Antibody substitutions against an AsnC family protein

The target is an AsnC family protein from Mycobacteriales: MVQEVIGVEYVFVVRARMSDRAASAFPELVAEYSRARGTTSLFGTIVDQSQLRSIMARLDTMAFEIIEVRQLPSVAPGTTGRPRI

The starting antibody Fv, numbered sequentially along each chain: VH: QVQLVQSGAEVKKPGASVKVSCKASGYTFTTYNLHWVRQAPGQGLEWMGYINPSGGDTKYAQNFQDRVTMTRDTSISTAYMELSRLRSDDTAVYYCARDRHPNSSTSPFAYWGQGTTVTVSS VL: DIVMSQSPSSLSASVGDRVTITCKSSQSLYDKFRRIYYLAWYQQKPGKSPKLLIYWDDFLASGVPDRFSGSGSGTDFTLTISSLQPEDFATYYCQQTYSGSTFGQGTKLEIK

The predicted pose of the binder on its target:
């Protein structure tokens, strides 16, 4: 019953400040650092399980402490329509 | 490196229209919304709207809904803002600005053009 | 439309002072799923384009000094400069990006 692949938005939260070079290893994600939280949040749309595993493996290889992995709803706050990613 | 370069200063009479251009470089033009923000002399920033360059979809601030048109030409990575039926209180610096985040309707503006001065006087 | 009320309109302070600027939104800017507020702060110097300082209330933009910080709860947001420097003389704007965008009216910071 799959006619098209629709990605699902994820956030990956790590306890670190991710350098620009380290963040470049995740071209499918947007890395955002909060000094107040001491964390980097990596946002992006994940199209399949293989991509999800690839991201997790890269984070593990680079020895980042993963605090959280969350699947996000497709509807942006304050809107009544489809989210724009 | 991301750059937004705007067209030069304009002097217009009341009732005319002005079209300001914003040429983007250093990134994939179609993946980030471009916003227009104006600032009258000695005043604050006023958001006018945005365009999504991928499909040309727009959202305008209510105060400009009936006078503003935002367009783009993806072949030259250029966005345009046209304001019609100009009044003297439309005298301002007009900025284009690019979202920090791709494909987002809630992004802050990370990159700004140099501004275009539009003067409306008789 | 979301109204952004910024205060004070202007203030004077000395180098080394801790400065706070406040901004209030007419409705919540919170995304409970992403756990962020859609609130940004900009700095603008005379004759220059605005510069993004803070976004999502407490995220520091690249290249912005650590003396700048944001905080907030509900509809009330604060920009703090922990130790004012001569180069911080500017006008500061808050912005909501929850629905469209709206800027506060600005705070002019003058150094004594």
């Amino acid at each position: 019953m799959v006619q098209e692949v629709i990605g699902v938005e994820y956030v990956f939260v790590v306890r670190a400040r991710m350098s620009d070079r380290a963040a470049s290893a995740f071209p499918e994600l947007v890395a955002e650092y909060s000094r107040a939280r001491g964390t980097t949040s990596l946002f992006g749309t994940i199209v399949d399980q293989s991509q999800l595993r690839s991201i997790m493996a890269r984070l593990d290889t680079m020895a980042f402490e993963i605090i959280e992995v969350r699947q996000l709803p497709s509807v942006a706050p304050g809107t009544t329509g489809r989210p724009r990613i | 490196q991301v750059q937004l370069v705007q067209s030069g200063a304009e002097v217009k009479k009341p009732g005319a229209s002005v079209k300001v251009s914003c040429k983007a470089s250093g990134y994939t033009f179609t993946t980030y919304n471009l916003h227009w923000v104006r600032q009258a002399p000695g005043q604050g920033l006023e958001w006018m709207g945005y365009i999504n360059p991928s499909g040309g979809d727009t959202k305008y601030a209510q105060n400009f809904q009936d006078r503003v048109t935002m367009t783009r030409d993806t072949s030259i990575s250029t966005a345009y803002m046209e304001l019609s039926r100009l009044r003297s209180d439309d005298t301002a610096v007009y900025y284009c600005a690019r979202d920090r985040h791709p494909n987002s309707s809630t992004s802050p503006f990370a990159y700004w053009g140099q501004g275009t001065t539009v003067t409306v006087s008789s | 439309d979301i109204v952004m009320s910024q205060s004070p309109s202007s203030l004077s302070a000395s180098v080394g002072d801790r400065v706070t600027i406040t901004c209030k939104s007419s409705q919540s800017l919170y995304d409970k799923f992403r756990r962020i507020y859609y609130l940004a702060w900009y700095q603008q110097k005379p004759g220059k384009s605005p510069k993004l300082l803070i976004y999502w209330d407490d995220f520091l933009a690249s290249g912005v000094p650590d003396r700048f910080s944001g905080s907030g709860s509900g509809t009330d947001f604060t920009l703090t400069i922990s130790s004012l420097q001569p180069e911080d003389f500017a006008t500061y704007y808050c912005q909501q990006t929850y629905s469209g965008s709206t800027f506060g009216q600005g705070t002019k910071l003058e150094i004594k």

All structures and binding outcomes here are predictions, with no measurements behind them.

The first step, light R34H/F59W/Y98G, is computed to be strongly unfavorable. In the starting template, light Arg34 forms a salt bridge with target Glu9 and lies against Phe43 and Leu72. Light Phe59 covers target Glu32, Tyr33, Ser34 and Arg37, while light Tyr98 meets target Pro77 and Gly78. The variant cannot be placed reliably, and no single substitution can be blamed.

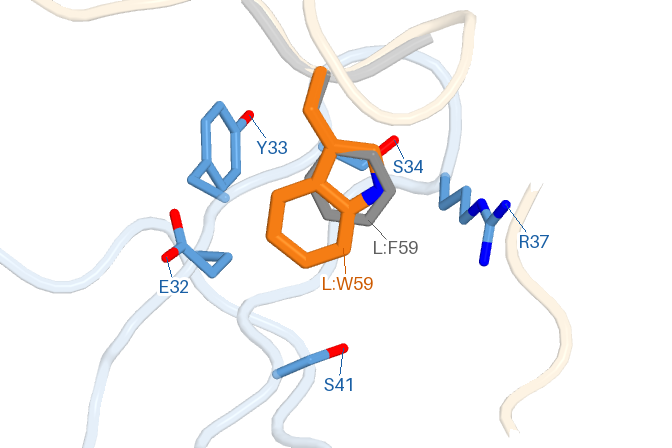
Light F59W is overlaid on the template pose near target Glu32, Tyr33 and Ser34, with the old side chain gray, the new orange and target residues blue. In every panel, a dashed line is a polar contact in that particular model; the description keeps to bonds found in a majority of the models.

Heavy N103D/S104D with light D31G is less likely to bind, by the model. Neither heavy residue has a steady partner in the template, whereas light Asp31 rests on target Pro77. Added negative charge or a looser light loop may hurt, but the new pose is too uncertain to tell.

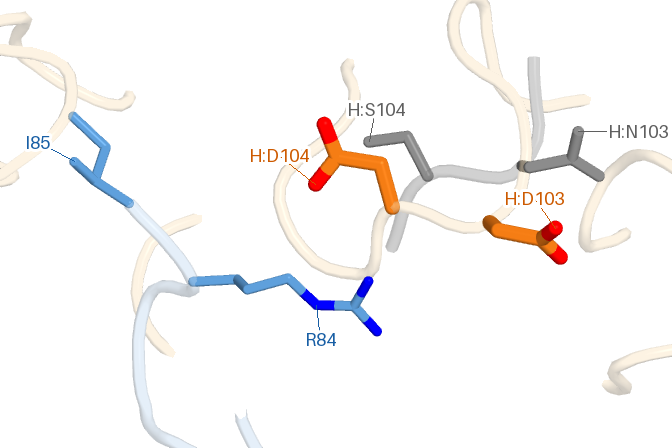
Heavy N103D/S104D is shown with target Arg84 and Ile85.

Heavy D57F is computed to be about neutral and is not kept. A salt bridge to target Arg84 gives way to a glancing contact with Arg82, and heavy Pro102 leaves target Val30. That bridge therefore seems dispensable.

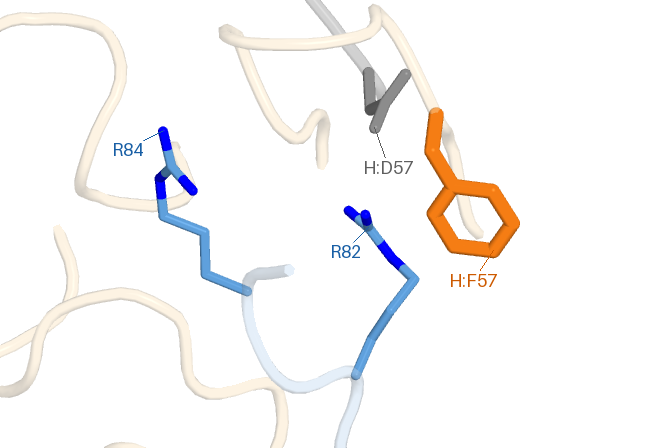
Heavy D57F appears with target Arg82 and Arg84.

With light D31K/Y38V/Y98F, modelled binding becomes much less likely. All three original side chains lie against target Pro77, and proline rings pair well with aromatic faces. Disturbing this cluster may be the cost, although no dependable pose emerges.

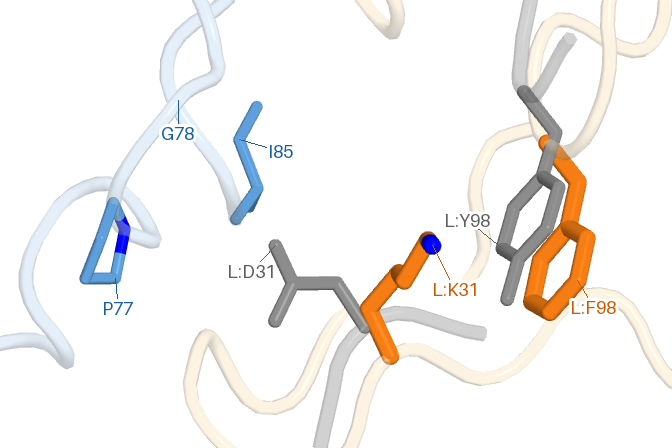
Light D31K/Y98F is drawn with target Pro77, Gly78 and Ile85.

Heavy S104W is computed to be favorable. In the third heavy loop, a serine without a steady contact becomes a tryptophan lying against target Phe43, and light Arg34 gains a hydrogen bond to target Thr79. The large ring plausibly buries hydrophobic surface that serine cannot reach. This design becomes the template.

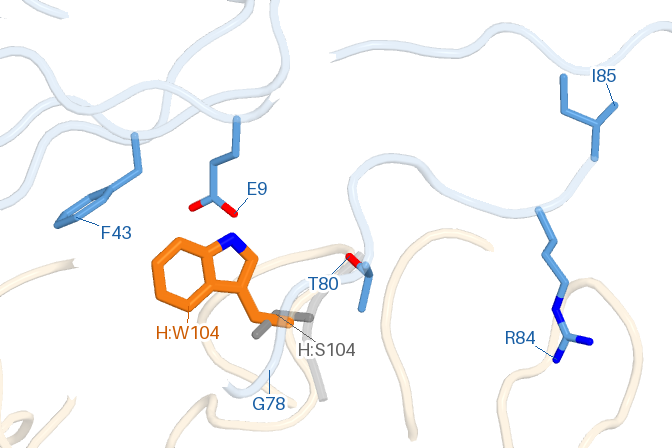
Heavy S104W is shown with target Glu9, Phe43 and Thr80.

Heavy R100K with light R35D/F59E is far less likely to bind, by the model. In the template, heavy Arg100 pairs with target Glu32, and light Arg35 with target Glu68. The variant has no reliable pose, but its new acids would probably face those glutamates, and the ring at light 59 is gone.

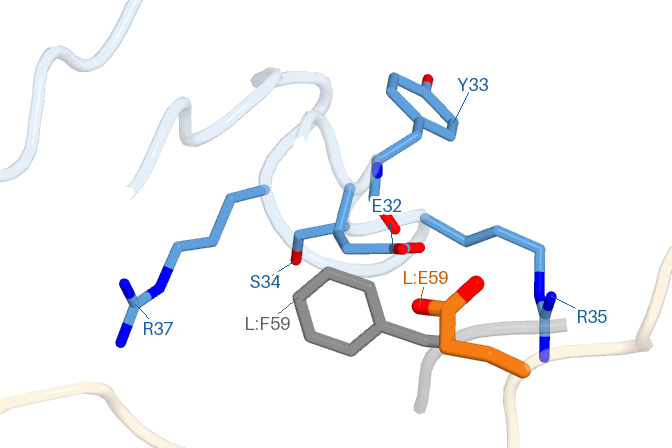
Light F59E appears with target Glu32, Tyr33, Ser34 and Arg37.

The next step, heavy S105P with light R34N/F59I, is computed to be highly unfavorable. Heavy Ser105 only grazes target Gly78 and Thr80, though proline could reshape its loop. Asparagine at light 34 cannot form the salt bridge to target Glu9, and isoleucine at light 59 lacks a flat face. Any of these might matter, and the new contacts are uncertain.

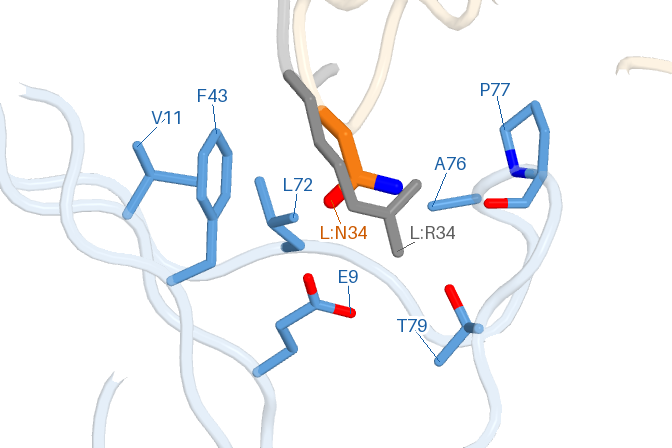
Light R34N is overlaid on the template pose near target Glu9, Phe43 and Leu72.

For light D31Y/I36Q/Y98T, the model makes binding much less likely. Light Asp31 and Tyr98 both touch target Pro77 in the template, while light Ile36 merely brushes target Arg37. The fit around the proline may suffer, but there is no trustworthy pose to check.

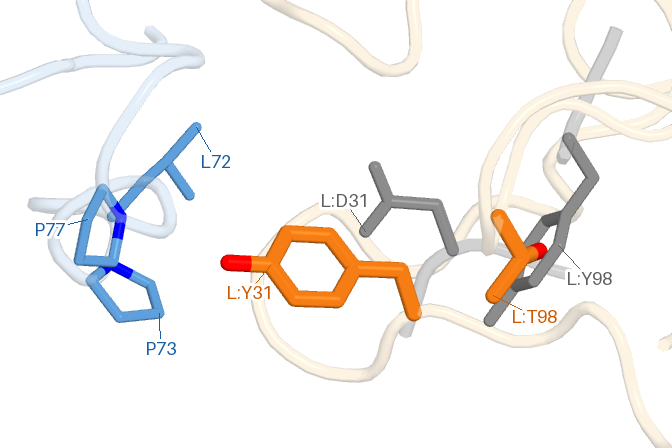
Light D31Y/Y98T is drawn with target Leu72, Pro73 and Pro77.

Light R34F is computed to be strongly unfavorable. In this first light loop, arginine does several jobs: it pairs with target Glu9, hydrogen bonds to Thr79 and the Pro77 backbone, and lies along Phe43 and Leu72. Phenylalanine could offer only the packing, and it yields no credible pose. This isolated substitution suggests that the charged, hydrogen-bonding tip matters.

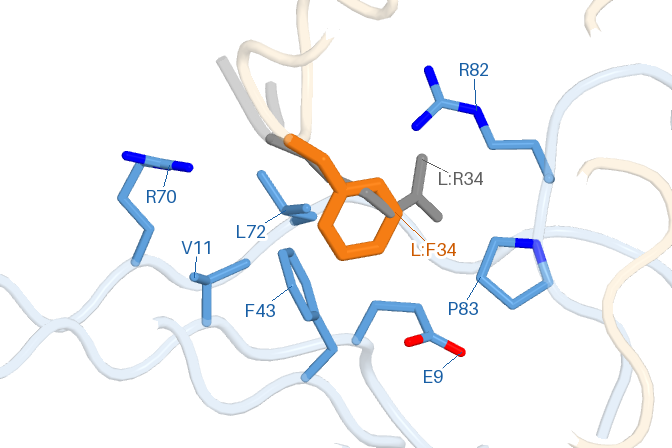
Light R34F appears with target Glu9, Phe43 and Leu72.

Light F59Y is more likely to bind, by the model, and enters the template. This ring in the second light loop keeps target Glu32, Tyr33 and Ser34 but leaves Arg37. Light Asp31 also loses target Pro77, and light Arg35 its backbone hydrogen bond to target Arg37. A hydroxyl may suit this polar surface, but the contacts do not explain the gain.

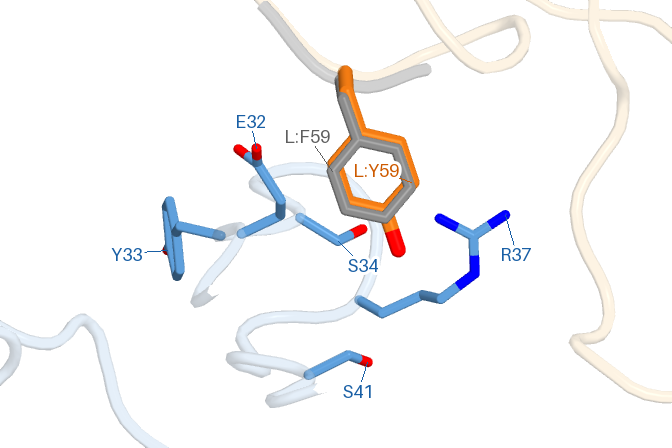
Light F59Y is shown with target Glu32, Tyr33, Ser34 and Arg37.

Heavy H101R with light R35D/Y55N is computed to be very unfavorable. Heavy 101 trades its hydrogen bond to target Glu32 for a salt bridge to Glu9 and packing against Val30 and Phe43. Light 35 switches partners from target Glu68 to Arg37, and light 55 keeps its hydrogen bond to target Glu32 but loses its packing. The antibody shifts, separating heavy Trp104 from target Phe43 and breaking the bridges from light Asp58 and Asp66 to target Arg37 and Arg35. The new contacts apparently cannot repay those losses.

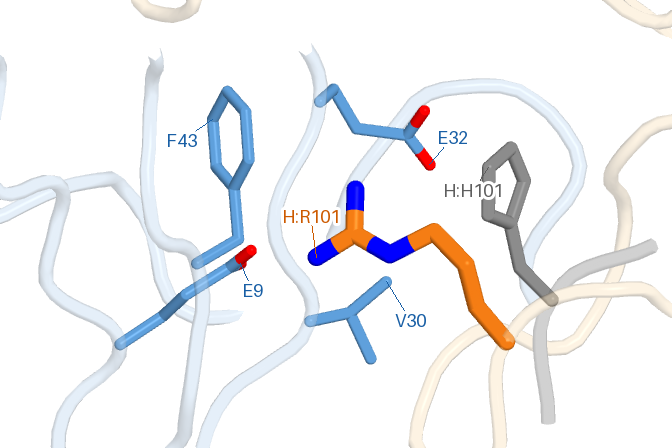
Heavy H101R is drawn with target Glu9, Val30, Glu32 and Phe43.

By the model, light D58T makes binding less likely. The aspartate, in the second light loop, forms a salt bridge with target Arg37, whereas neutral threonine finds no lasting partner. This charge pair appears to contribute.

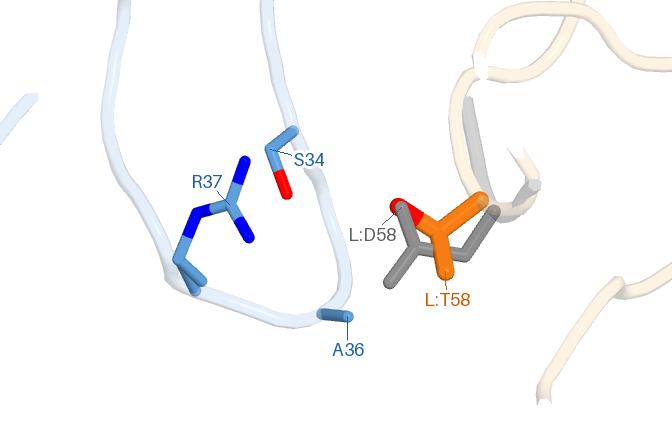
Light D58T appears with target Ser34, Ala36 and Arg37.

Light I36R is computed to be strongly unfavorable. The isoleucine has no steady contact in this template. Arginine gains a hydrogen bond to target Ser41, but the pose moves, suggesting that a long, charged side chain fits here only by disturbing the wider interface.

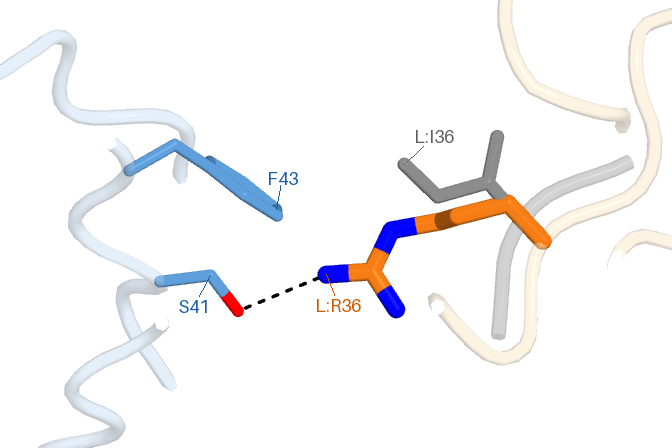
Light I36R is shown with target Ser41 and Phe43.

Heavy N33S leaves the modelled likelihood of binding about the same. Neither residue at this position in the first heavy loop holds a target contact, and the template stays.

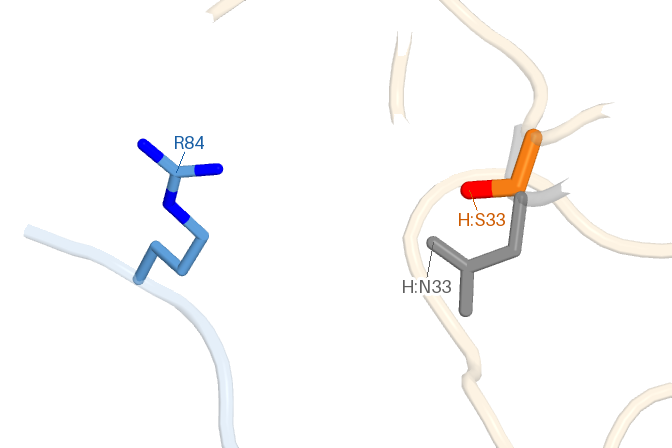
Heavy N33S is drawn with target Arg84.

Heavy S105D with light K32E/F33Y is computed to be favorable, and all three substitutions are kept. Light Phe33 touches only target Pro73, whereas tyrosine also reaches Leu72, Ala76 and Pro77 and makes a backbone hydrogen bond with Arg70. Heavy 105 goes from grazing target Thr80 to grazing Gly81, and light 32 remains without a partner. Elsewhere, light Arg34 gains packing against target Thr79, and heavy Pro102 loses target Val30. The tyrosine's broader contact is a plausible cause, but this step does not isolate it.

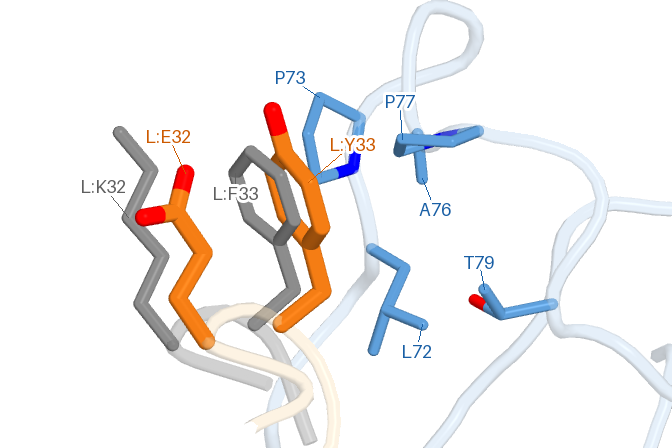
Light K32E/F33Y appears with target Leu72, Pro73, Ala76 and Pro77.

Heavy H101F/W104S with light Y59R is much less likely to bind, by the model. Phenylalanine cannot supply the hydrogen bond from heavy His101 to target Glu32. The other substitutions remove the rings covering target Phe43 and the stretch from Glu32 to Ser34. No reliable pose remains, and the three effects cannot be separated.

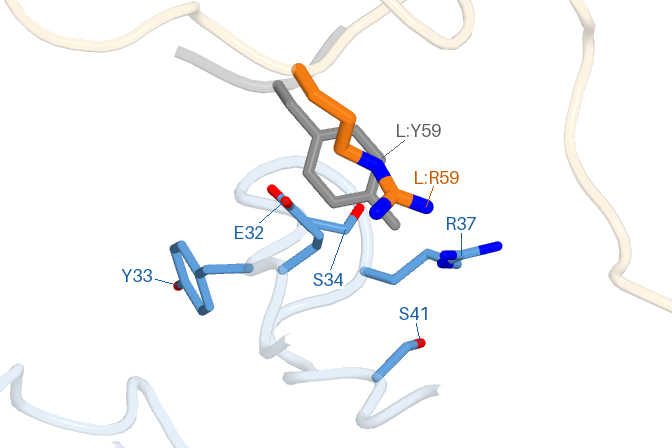
Light Y59R is shown with target Glu32, Tyr33, Ser34 and Arg37.

Light D31E is computed to be unfavorable. The aspartate has no steady contact in this template, and glutamate only skims target Thr80. Light Tyr33 and Arg34 both lose target Leu72, and that arginine trades target Thr79 for Arg82. One extra methylene seems enough to unsettle its neighbors.

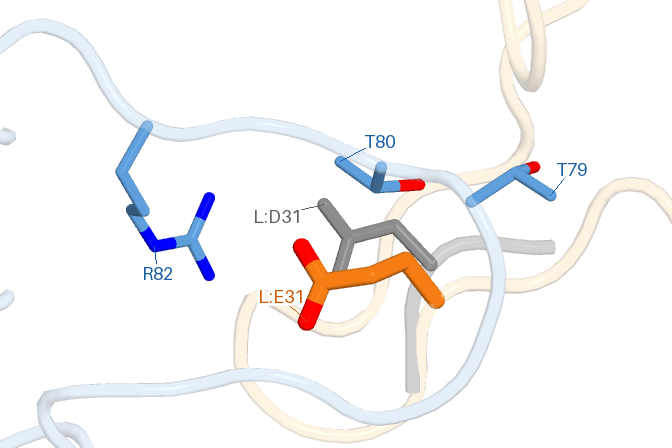
Light D31E is drawn with target Thr79, Thr80 and Arg82.

The best design carries heavy S104W/S105D and light K32E/F33Y/F59Y, and is predicted to be far more likely to bind than the start: VH: QVQLVQSGAEVKKPGASVKVSCKASGYTFTTYNLHWVRQAPGQGLEWMGYINPSGGDTKYAQNFQDRVTMTRDTSISTAYMELSRLRSDDTAVYYCARDRHPNWDTSPFAYWGQGTTVTVSS VL: DIVMSQSPSSLSASVGDRVTITCKSSQSLYDEYRRIYYLAWYQQKPGKSPKLLIYWDDYLASGVPDRFSGSGSGTDFTLTISSLQPEDFATYYCQQTYSGSTFGQGTKLEIK

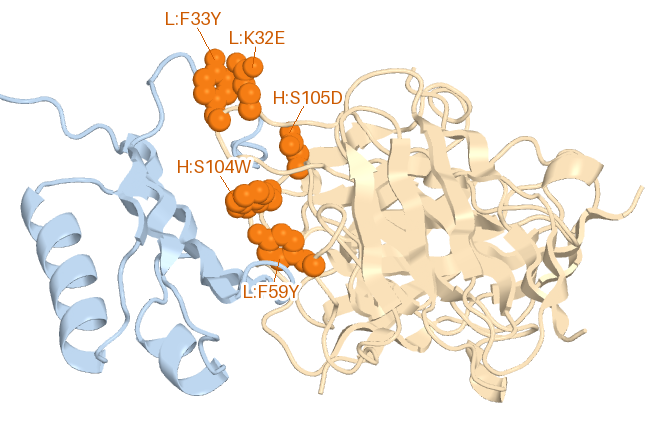
The final complex shows the target in pale blue and the antibody in pale orange, with substituted side chains as orange spheres.

Against this target, the predictions favor matched charges surrounded by aromatic packing. Single substitutions support arginine at light 34 for target Glu9, aspartate at light 58 for target Arg37, tryptophan at heavy 104 for target Phe43, and tyrosine at light 59 for target Glu32 to Ser34.

Less directly, the modelled interface favors keeping heavy Arg100 and His101 and light Tyr55 and Trp56 around target Glu32, light Arg35 opposite target Glu68, and light Tyr33 against the target's proline-rich loop. Light 36, which ends up against target Phe43, is better as isoleucine than as arginine. The predictions argue against removing these charges or rings, lengthening light Asp31, or gaining a new polar contact at the price of a shifted pose.